Interviewer: The target is the bacterial addiction module toxin RelE: MKAWGVQIGQSAARKLRKLDPQITRELLLYVQGVADSGNPRSKGKPLEGDMAGLWRYRVRDWRVIVLIEDHIITITVIDVGHRSEIYRK

The starting nanobody, numbered sequentially: QVQLQESGGGLVQPGGSLRLSCAASGSISDINSMGWYRQAPGKQRELVAAISNNGRTNYADSVKGRFTISRDNAKNTVYLQMNSLKPEDTAVYYCTARLAYRPYDYWGQGTQVTVSS

In silico complex, binder last:
Amino acid sequence: MKAWGVQIGQSAARKLRKLDPQITRELLLYVQGVADSGNPRSKGKPLEGDMAGLWRYRVRDWRVIVLIEDHIITITVIDVGHRSEIYRK
Amino acid sequence: QVQLQESGGGLVQPGGSLRLSCAASGSISDINSMGWYRQAPGKQRELVAAISNNGRTNYADSVKGRFTISRDNAKNTVYLQMNSLKPEDTAVYYCTARLAYRPYDYWGQGTQVTVSS
């Protein structure tokens, strides 16, 4: 089983720093847990349309948009937000 | 929107070294990872090495210990140091970049590496 890593995109990092620290911790622990499972697609769903090729996890009312890159065994958090804001580019 | 320009290919003797460079330009703020693939005549294109924005790397088993990928974030340039080259490393080497919001990679035009006596 390969060890998946988690990294945070620059835009997502800025958003996470503005959130309640408890929410930020919960979102990142969720993504790290998925990475630790060794199967980043075991949870969540693929996105469609303009965001095709990305993956989405749901943590209560929050969404975490990620890029799963098998070739470097890395989950990158691209965007986070409450469901009303998650589709901004 | 992203342009990739490879350089550094050429002819080298077995056991020799080459350093490939790939400079990215255009809408580069969205690049999430960069890497190198290669394709020899009659073969499928294969991953050689890749590096993420945060420095995570991956290598094909056939090049581990001989090739090193690195990135200069200030220049948006990725390098592939190729040591102990073998005839089987002969291929066209393509630089790639993956954007955060795109379903596919951008590709350079390729640079030929030939390892021959």

Designer: All structures and binding effects here are computational predictions, with no experimental measurements behind them.

Interviewer: What is your verdict on N32S with S52K: help, hindrance or neither?

Designer: A predicted hindrance. In the starting design, our first incumbent, Asn32 in CDR1 hydrogen-bonds to target Glu69 and Thr76, and Ser52 in CDR2 to target Gln7. The variant has no reliable pose. Serine may be too short, or lysine too long.

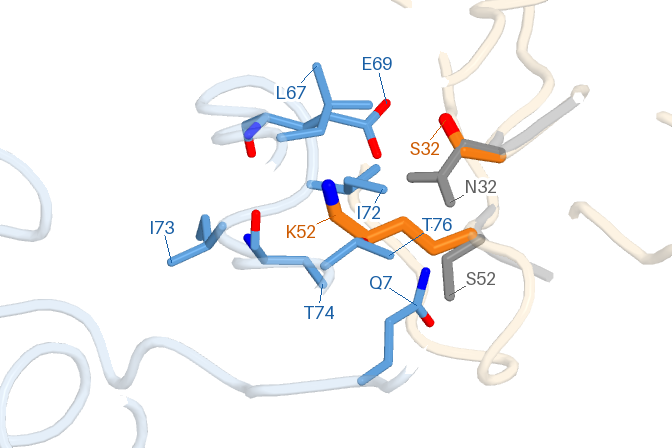
N32S and S52K overlaid on the earlier pose near target Gln7, Glu69 and Thr76, with old side chains gray, new ones orange and target residues blue. Throughout, dashed lines are the polar contacts of just the one model drawn; the description keeps to bonds found in a majority of the models.

Interviewer: Would R98Y with P103E, both in CDR3, beat the incumbent?

Designer: Probably not; it should fall short. Arg98 lies against target Glu69, and Pro103 grazes target Ala52 and Gly53. The variant's placement is uncertain, but losing a positive charge beside a glutamate could hurt.

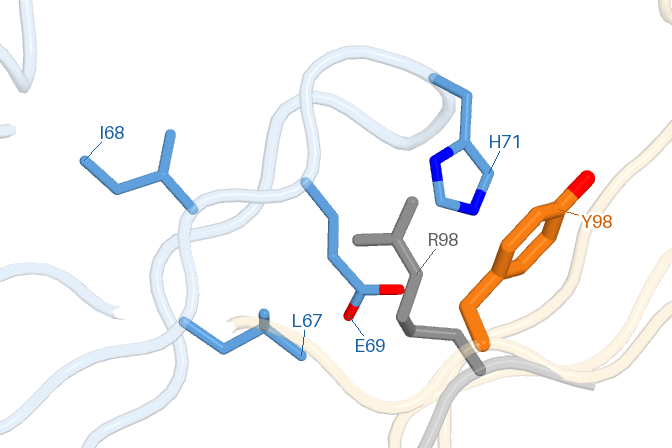
R98Y overlaid on the earlier pose near target Leu67 and Glu69.

Interviewer: Should N32Y with R102K bind worse?

Designer: No, the prediction is about level. Tyr32 gives up asparagine's hydrogen bonds but packs against target Thr76 and Ile78, perhaps compensating. Neither residue at binder position 102 makes lasting contact. The incumbent stays.

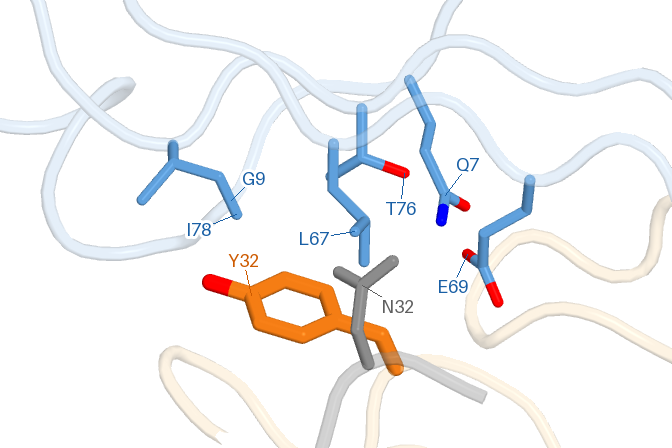
N32Y near target Glu69, Thr76 and Ile78.

Interviewer: How would you categorise R56Y with A100I?

Designer: Affinity-reducing, by prediction. Arg56 in CDR2 hydrogen-bonds to target Thr74 and the backbone of Ala3 and Ile73, while Ala100 in CDR3 skims target Leu54, Leu67 and Ile78. Either bulky replacement might fit poorly, but no dependable pose emerges to tell us.

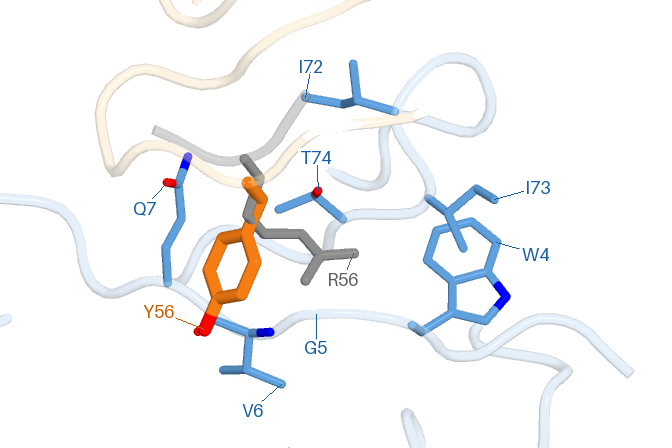
R56Y near target Ile73 and Thr74.

Interviewer: Is S52T with T57H likely to gain or lose affinity?

Designer: Likely to gain, so it becomes the incumbent. Thr52 keeps serine's hydrogen bond to target Gln7 and adds packing against Gln7, Ile72 and Thr74, plausibly through its extra methyl. His57 brushes target Ile72, where threonine had no stable contact, and may contribute too.

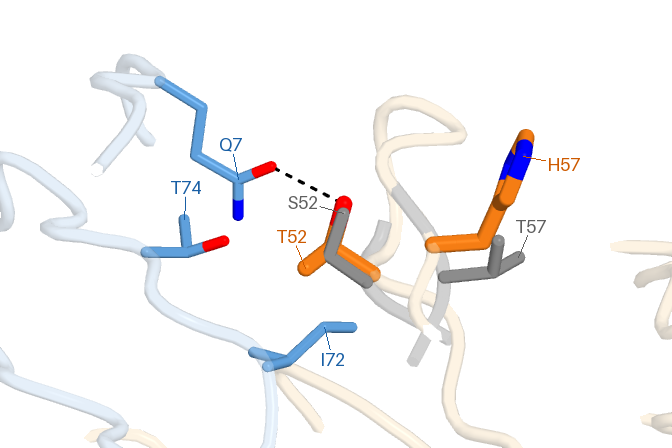
S52T and T57H near target Gln7, Ile72 and Thr74.

Interviewer: Is T52Y with R98N worth pursuing?

Designer: No, predicted binding is far worse. Thr52 nestles among target Gln7, Ile72 and Thr74, and Arg98 rests on target Leu67. Without a trustworthy new pose, I can only suspect that tyrosine crowds its site or asparagine lacks reach.

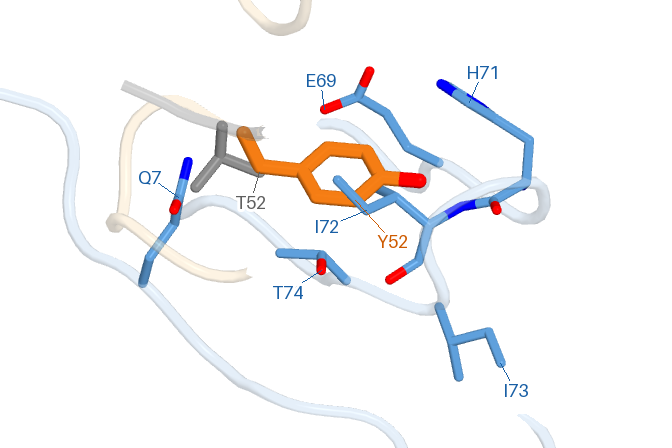
T52Y overlaid on the earlier pose near target Gln7, Ile72 and Thr74.

Interviewer: Does Y101P with R102E help or hinder?

Designer: It is predicted to help, and both swaps carry forward. Tyr101 packs against target Ile78, whereas Pro101 only grazes Ile78 and Leu54. Glu102 just reaches target Asp50, an unpromising pairing of charges. These contacts don't explain the gain; proline might steady CDR3.

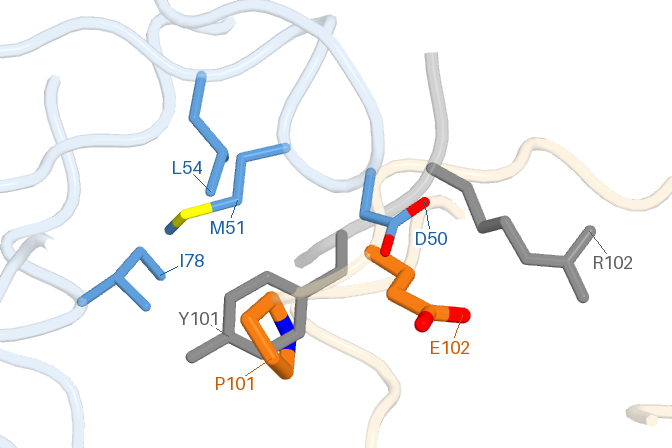
Y101P and R102E near target Asp50, Leu54 and Ile78.

Interviewer: Would T52S with P101Y outdo this incumbent?

Designer: Probably not; it is modelled as weaker. Both restore starting residues. Ser52 bonds to target Gln7 but loses threonine's packing. Tyr101 presses on target Leu54 and Ile78, yet binder Pro103 loses target Gly53 and Leu54, and binder Arg98 loses target Glu69. One improved contact may cost its neighbours theirs.

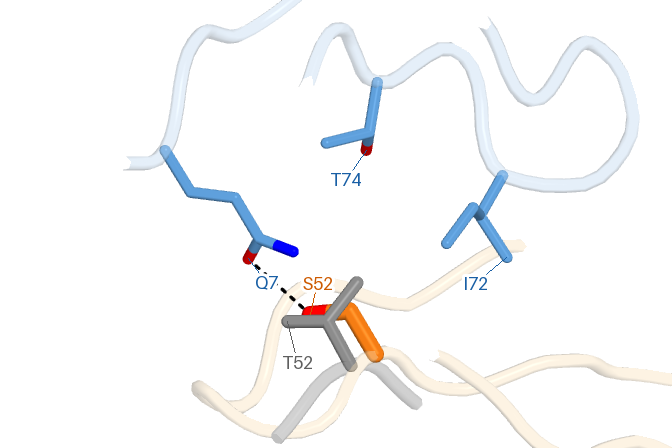
T52S near target Gln7, Ile72 and Thr74.

Interviewer: Should R98K with A100I weaken binding?

Designer: No, it should bind better, and it takes over as incumbent. Lys98 keeps arginine's contacts with target Leu67 and Glu69. Ile100 extends alanine's packing from target Ile78 to Leu67, suiting that hydrophobic patch, although binder Glu102 now sits close to the like-charged target Asp50. A100I also featured in the fourth trial, which hints that Tyr56 was the trouble there.

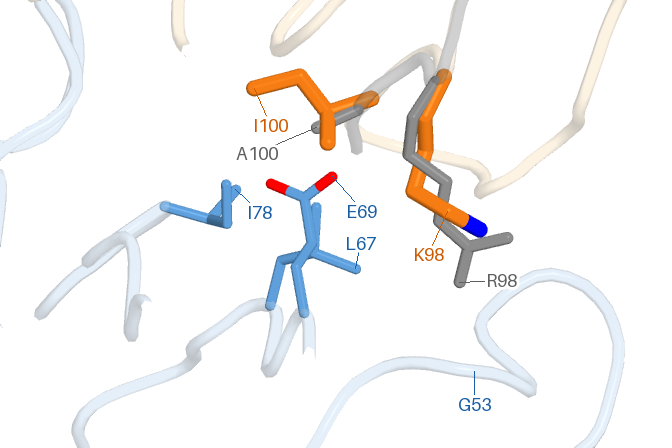
R98K and A100I near target Leu67, Glu69 and Ile78.

Interviewer: Which category fits N54G with Y104R?

Designer: Affinity-enhancing in the prediction, giving a new incumbent. Gly54 retains only a trace of asparagine's contact with target Gln7. Arg104 just reaches target Asp50, while tyrosine had no regular partner. Glycine may ease the CDR2 turn, and arginine may offset the nearby negative charges, but their effects can't be separated.

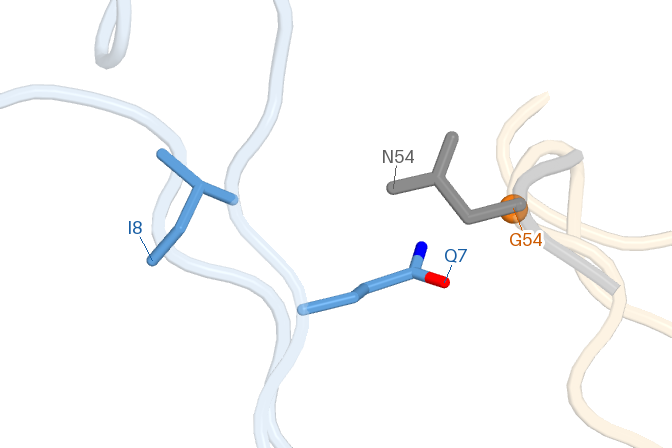
N54G near target Gln7 and Ile8.

Interviewer: Would T52N with Y59N gain or lose affinity?

Designer: It is expected to lose a lot. Asn52 still bonds to target Gln7 and touches Ile72, but no longer packs on Gln7 or Thr74. Asn59 drops tyrosine's faint contact with target Lys2, and binder Asn32 loses target Thr76. Hydrogen bonding at position 52 seems insufficient alone.

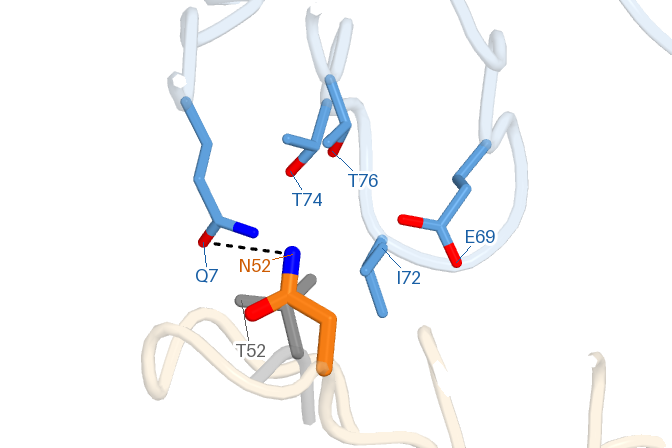
T52N near target Gln7, Ile72 and Thr74.

Interviewer: Does T52V with H57L deserve pursuing?

Designer: No, it should bind much more weakly. Valine resembles threonine without the hydroxyl: it packs against target Gln7 and Ile72 but loses the Gln7 hydrogen bond and the Thr74 contact. Leu57 loses histidine's light touch on target Ile72. Other binder residues rearrange their bonds to Gln7, apparently without making up the loss.

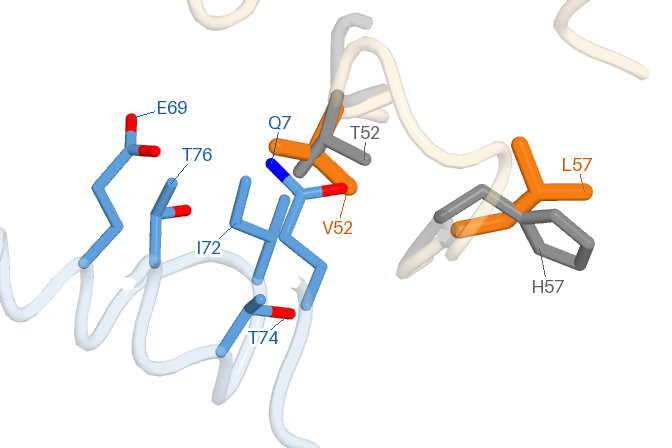
T52V and H57L near target Gln7, Ile72 and Thr74.

Interviewer: What is your verdict on G54P with K98R?

Designer: A large predicted hindrance. Yet Arg98 adds a salt bridge to target Glu69, and Pro54 packs against target Gln7, which glycine hardly reaches. Binder Asn53 now bonds to Gln7 through its backbone instead, and binder Pro103 leaves target Met51. Proline may distort the turn; the salt bridge doesn't rescue the pair.

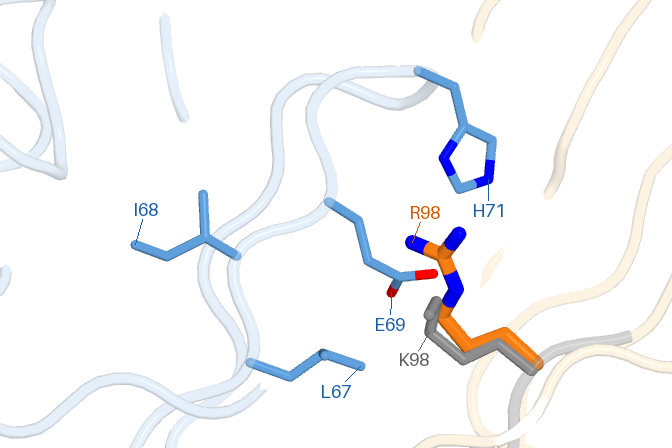
K98R near target Leu67 and Glu69.

Interviewer: Would R56L with I100V beat the incumbent?

Designer: Probably not; they should be even, so the incumbent stays. Leu56 keeps the packing against target Gly5 and Thr74 without arginine's hydrogen bonds, while binder Gly54 gains a backbone bond to target Gln7. Val100, like isoleucine here, rests on target Ile78. Packing may be what matters most at both positions.

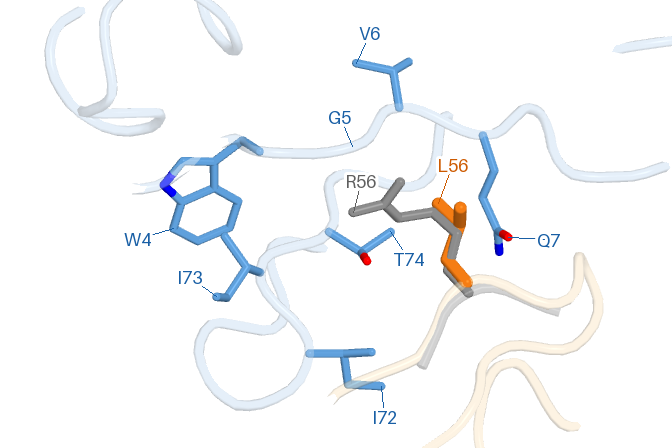
R56L near target Gly5, Ile73 and Thr74.

Interviewer: Should P101L with E102Y bind worse?

Designer: Yes, worse in the model. Tyr102 replaces the repulsion from target Asp50 with packing, and binder Arg104 gains bonds to the target backbone from Asp50 to Ala52. But Leu101 loses proline's light contacts, and binder Pro103 leaves target Met51 and Gly53. Loop shape may outweigh those gains.

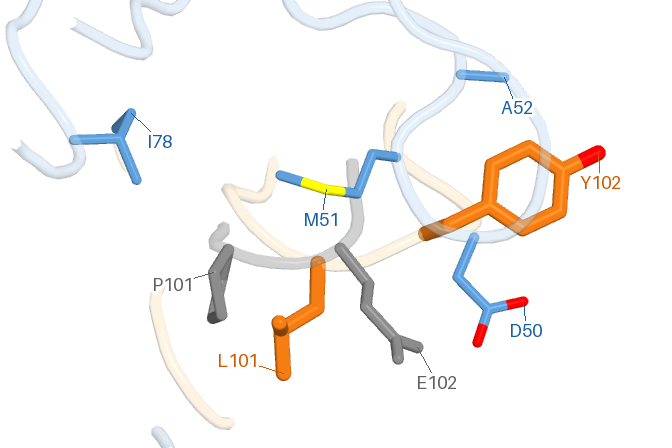
E102Y and P101L near target Asp50, Met51 and Ile78.

Interviewer: How do you categorise G54M with N58I?

Designer: Strongly affinity-reducing, as computed. Met54 adds packing against target Gln7. Ile58, in CDR2, stays on target Ile72 but cannot make asparagine's hydrogen bond to the target His71 backbone. Binder Thr52 also loses target Ile72 and Thr74, suggesting that the loop sits less well.

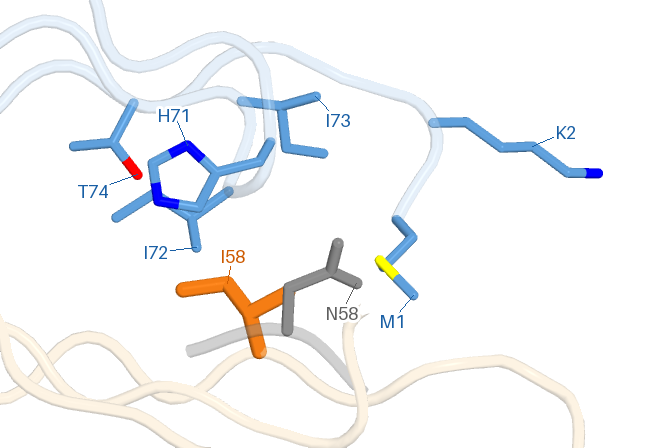
N58I near target His71 and Ile72.

Interviewer: Is N32Q with N53D likely to gain or lose?

Designer: Likely to lose affinity. The longer Gln32 still touches target Leu67 and Thr76 but misses asparagine's hydrogen bonds to Glu69 and Thr76. Asp53 preserves the bond to target Gln7 while adding a charge. The lost bonds may be responsible, with no new packing like Tyr32's to compensate.

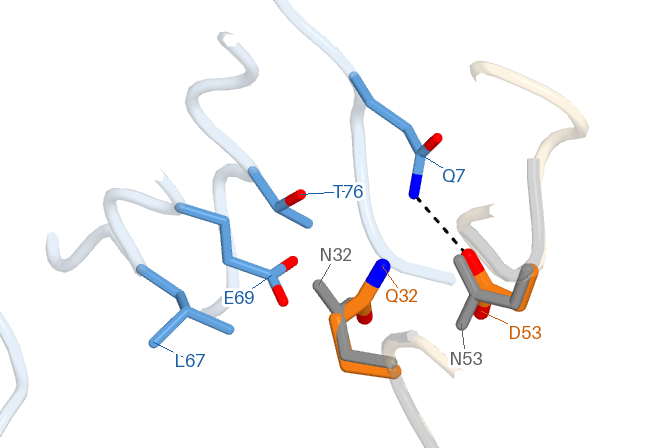
N32Q and N53D near target Gln7, Glu69 and Thr76.

Interviewer: Is H57Y with R104Q worth pursuing?

Designer: Not for binding, which is predicted to be about unchanged. Tyr57 brushes target Ile72 as histidine does, Gln104 loses arginine's slight contact with target Asp50, and binder Arg56 gains a bond to the target Ala3 backbone. Both swapped positions look peripheral. The incumbent stays.

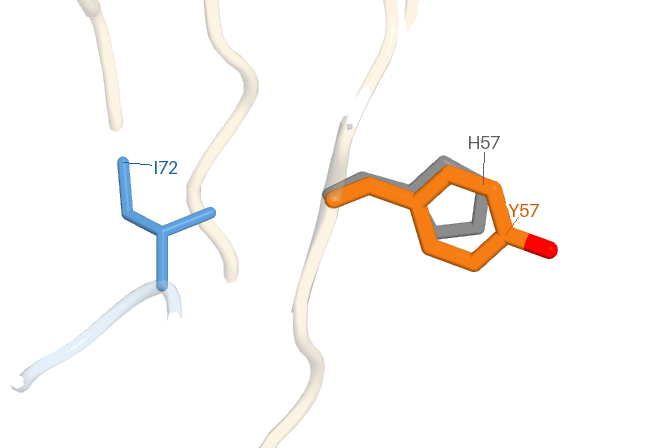
H57Y near target Ile72.

Interviewer: Which design comes out best?

Designer: The incumbent from the tenth trial, carrying S52T, N54G, T57H, R98K, A100I, Y101P, R102E and Y104R. It is predicted to bind far better than the start, with a confidently modelled interface: QVQLQESGGGLVQPGGSLRLSCAASGSISDINSMGWYRQAPGKQRELVAAITNGGRHNYADSVKGRFTISRDNAKNTVYLQMNSLKPEDTAVYYCTAKLIPEPRDYWGQGTQVTVSS

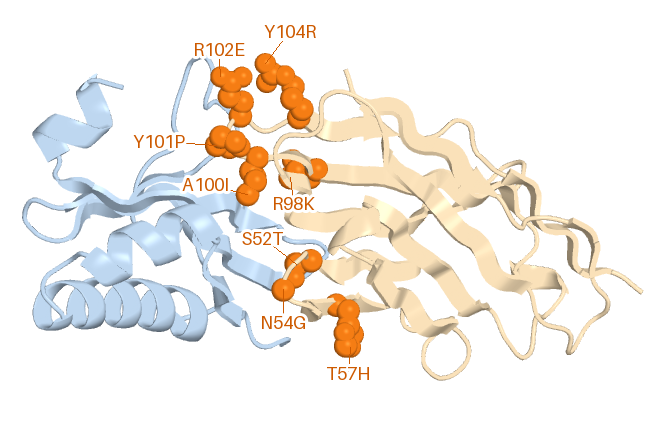
The final complex, with target pale blue, binder pale orange and changed side chains as orange spheres.

Interviewer: What does this target want from a binder?

Designer: The predictions favor a close fit against its strands, though paired swaps leave individual credit uncertain. In CDR2, they favor Thr52, which combines a hydrogen bond to target Gln7 with packing on Ile72 and Thr74. Around it, they favor Asn53 bonding to target Gln7, a flexible Gly54, and Asn58 bonding to the target His71 backbone. Binder position 56 accepts arginine or leucine against target Gly5 and Thr74.

In CDR1, binder Asn32 and Ser33 supply hydrogen bonds to target Glu69, although Tyr32 seems tolerated. In CDR3, the predictions favor Lys98 across target Leu67 and Glu69, a branched hydrophobic residue at 100 against target Ile78, and prolines at 101 and 103, the latter resting on target Met51, Gly53 and Leu54.

They disfavor replacing Thr52, putting proline or methionine at binder position 54, removing Asn58's hydrogen bond, and adding contacts that displace the surrounding loop.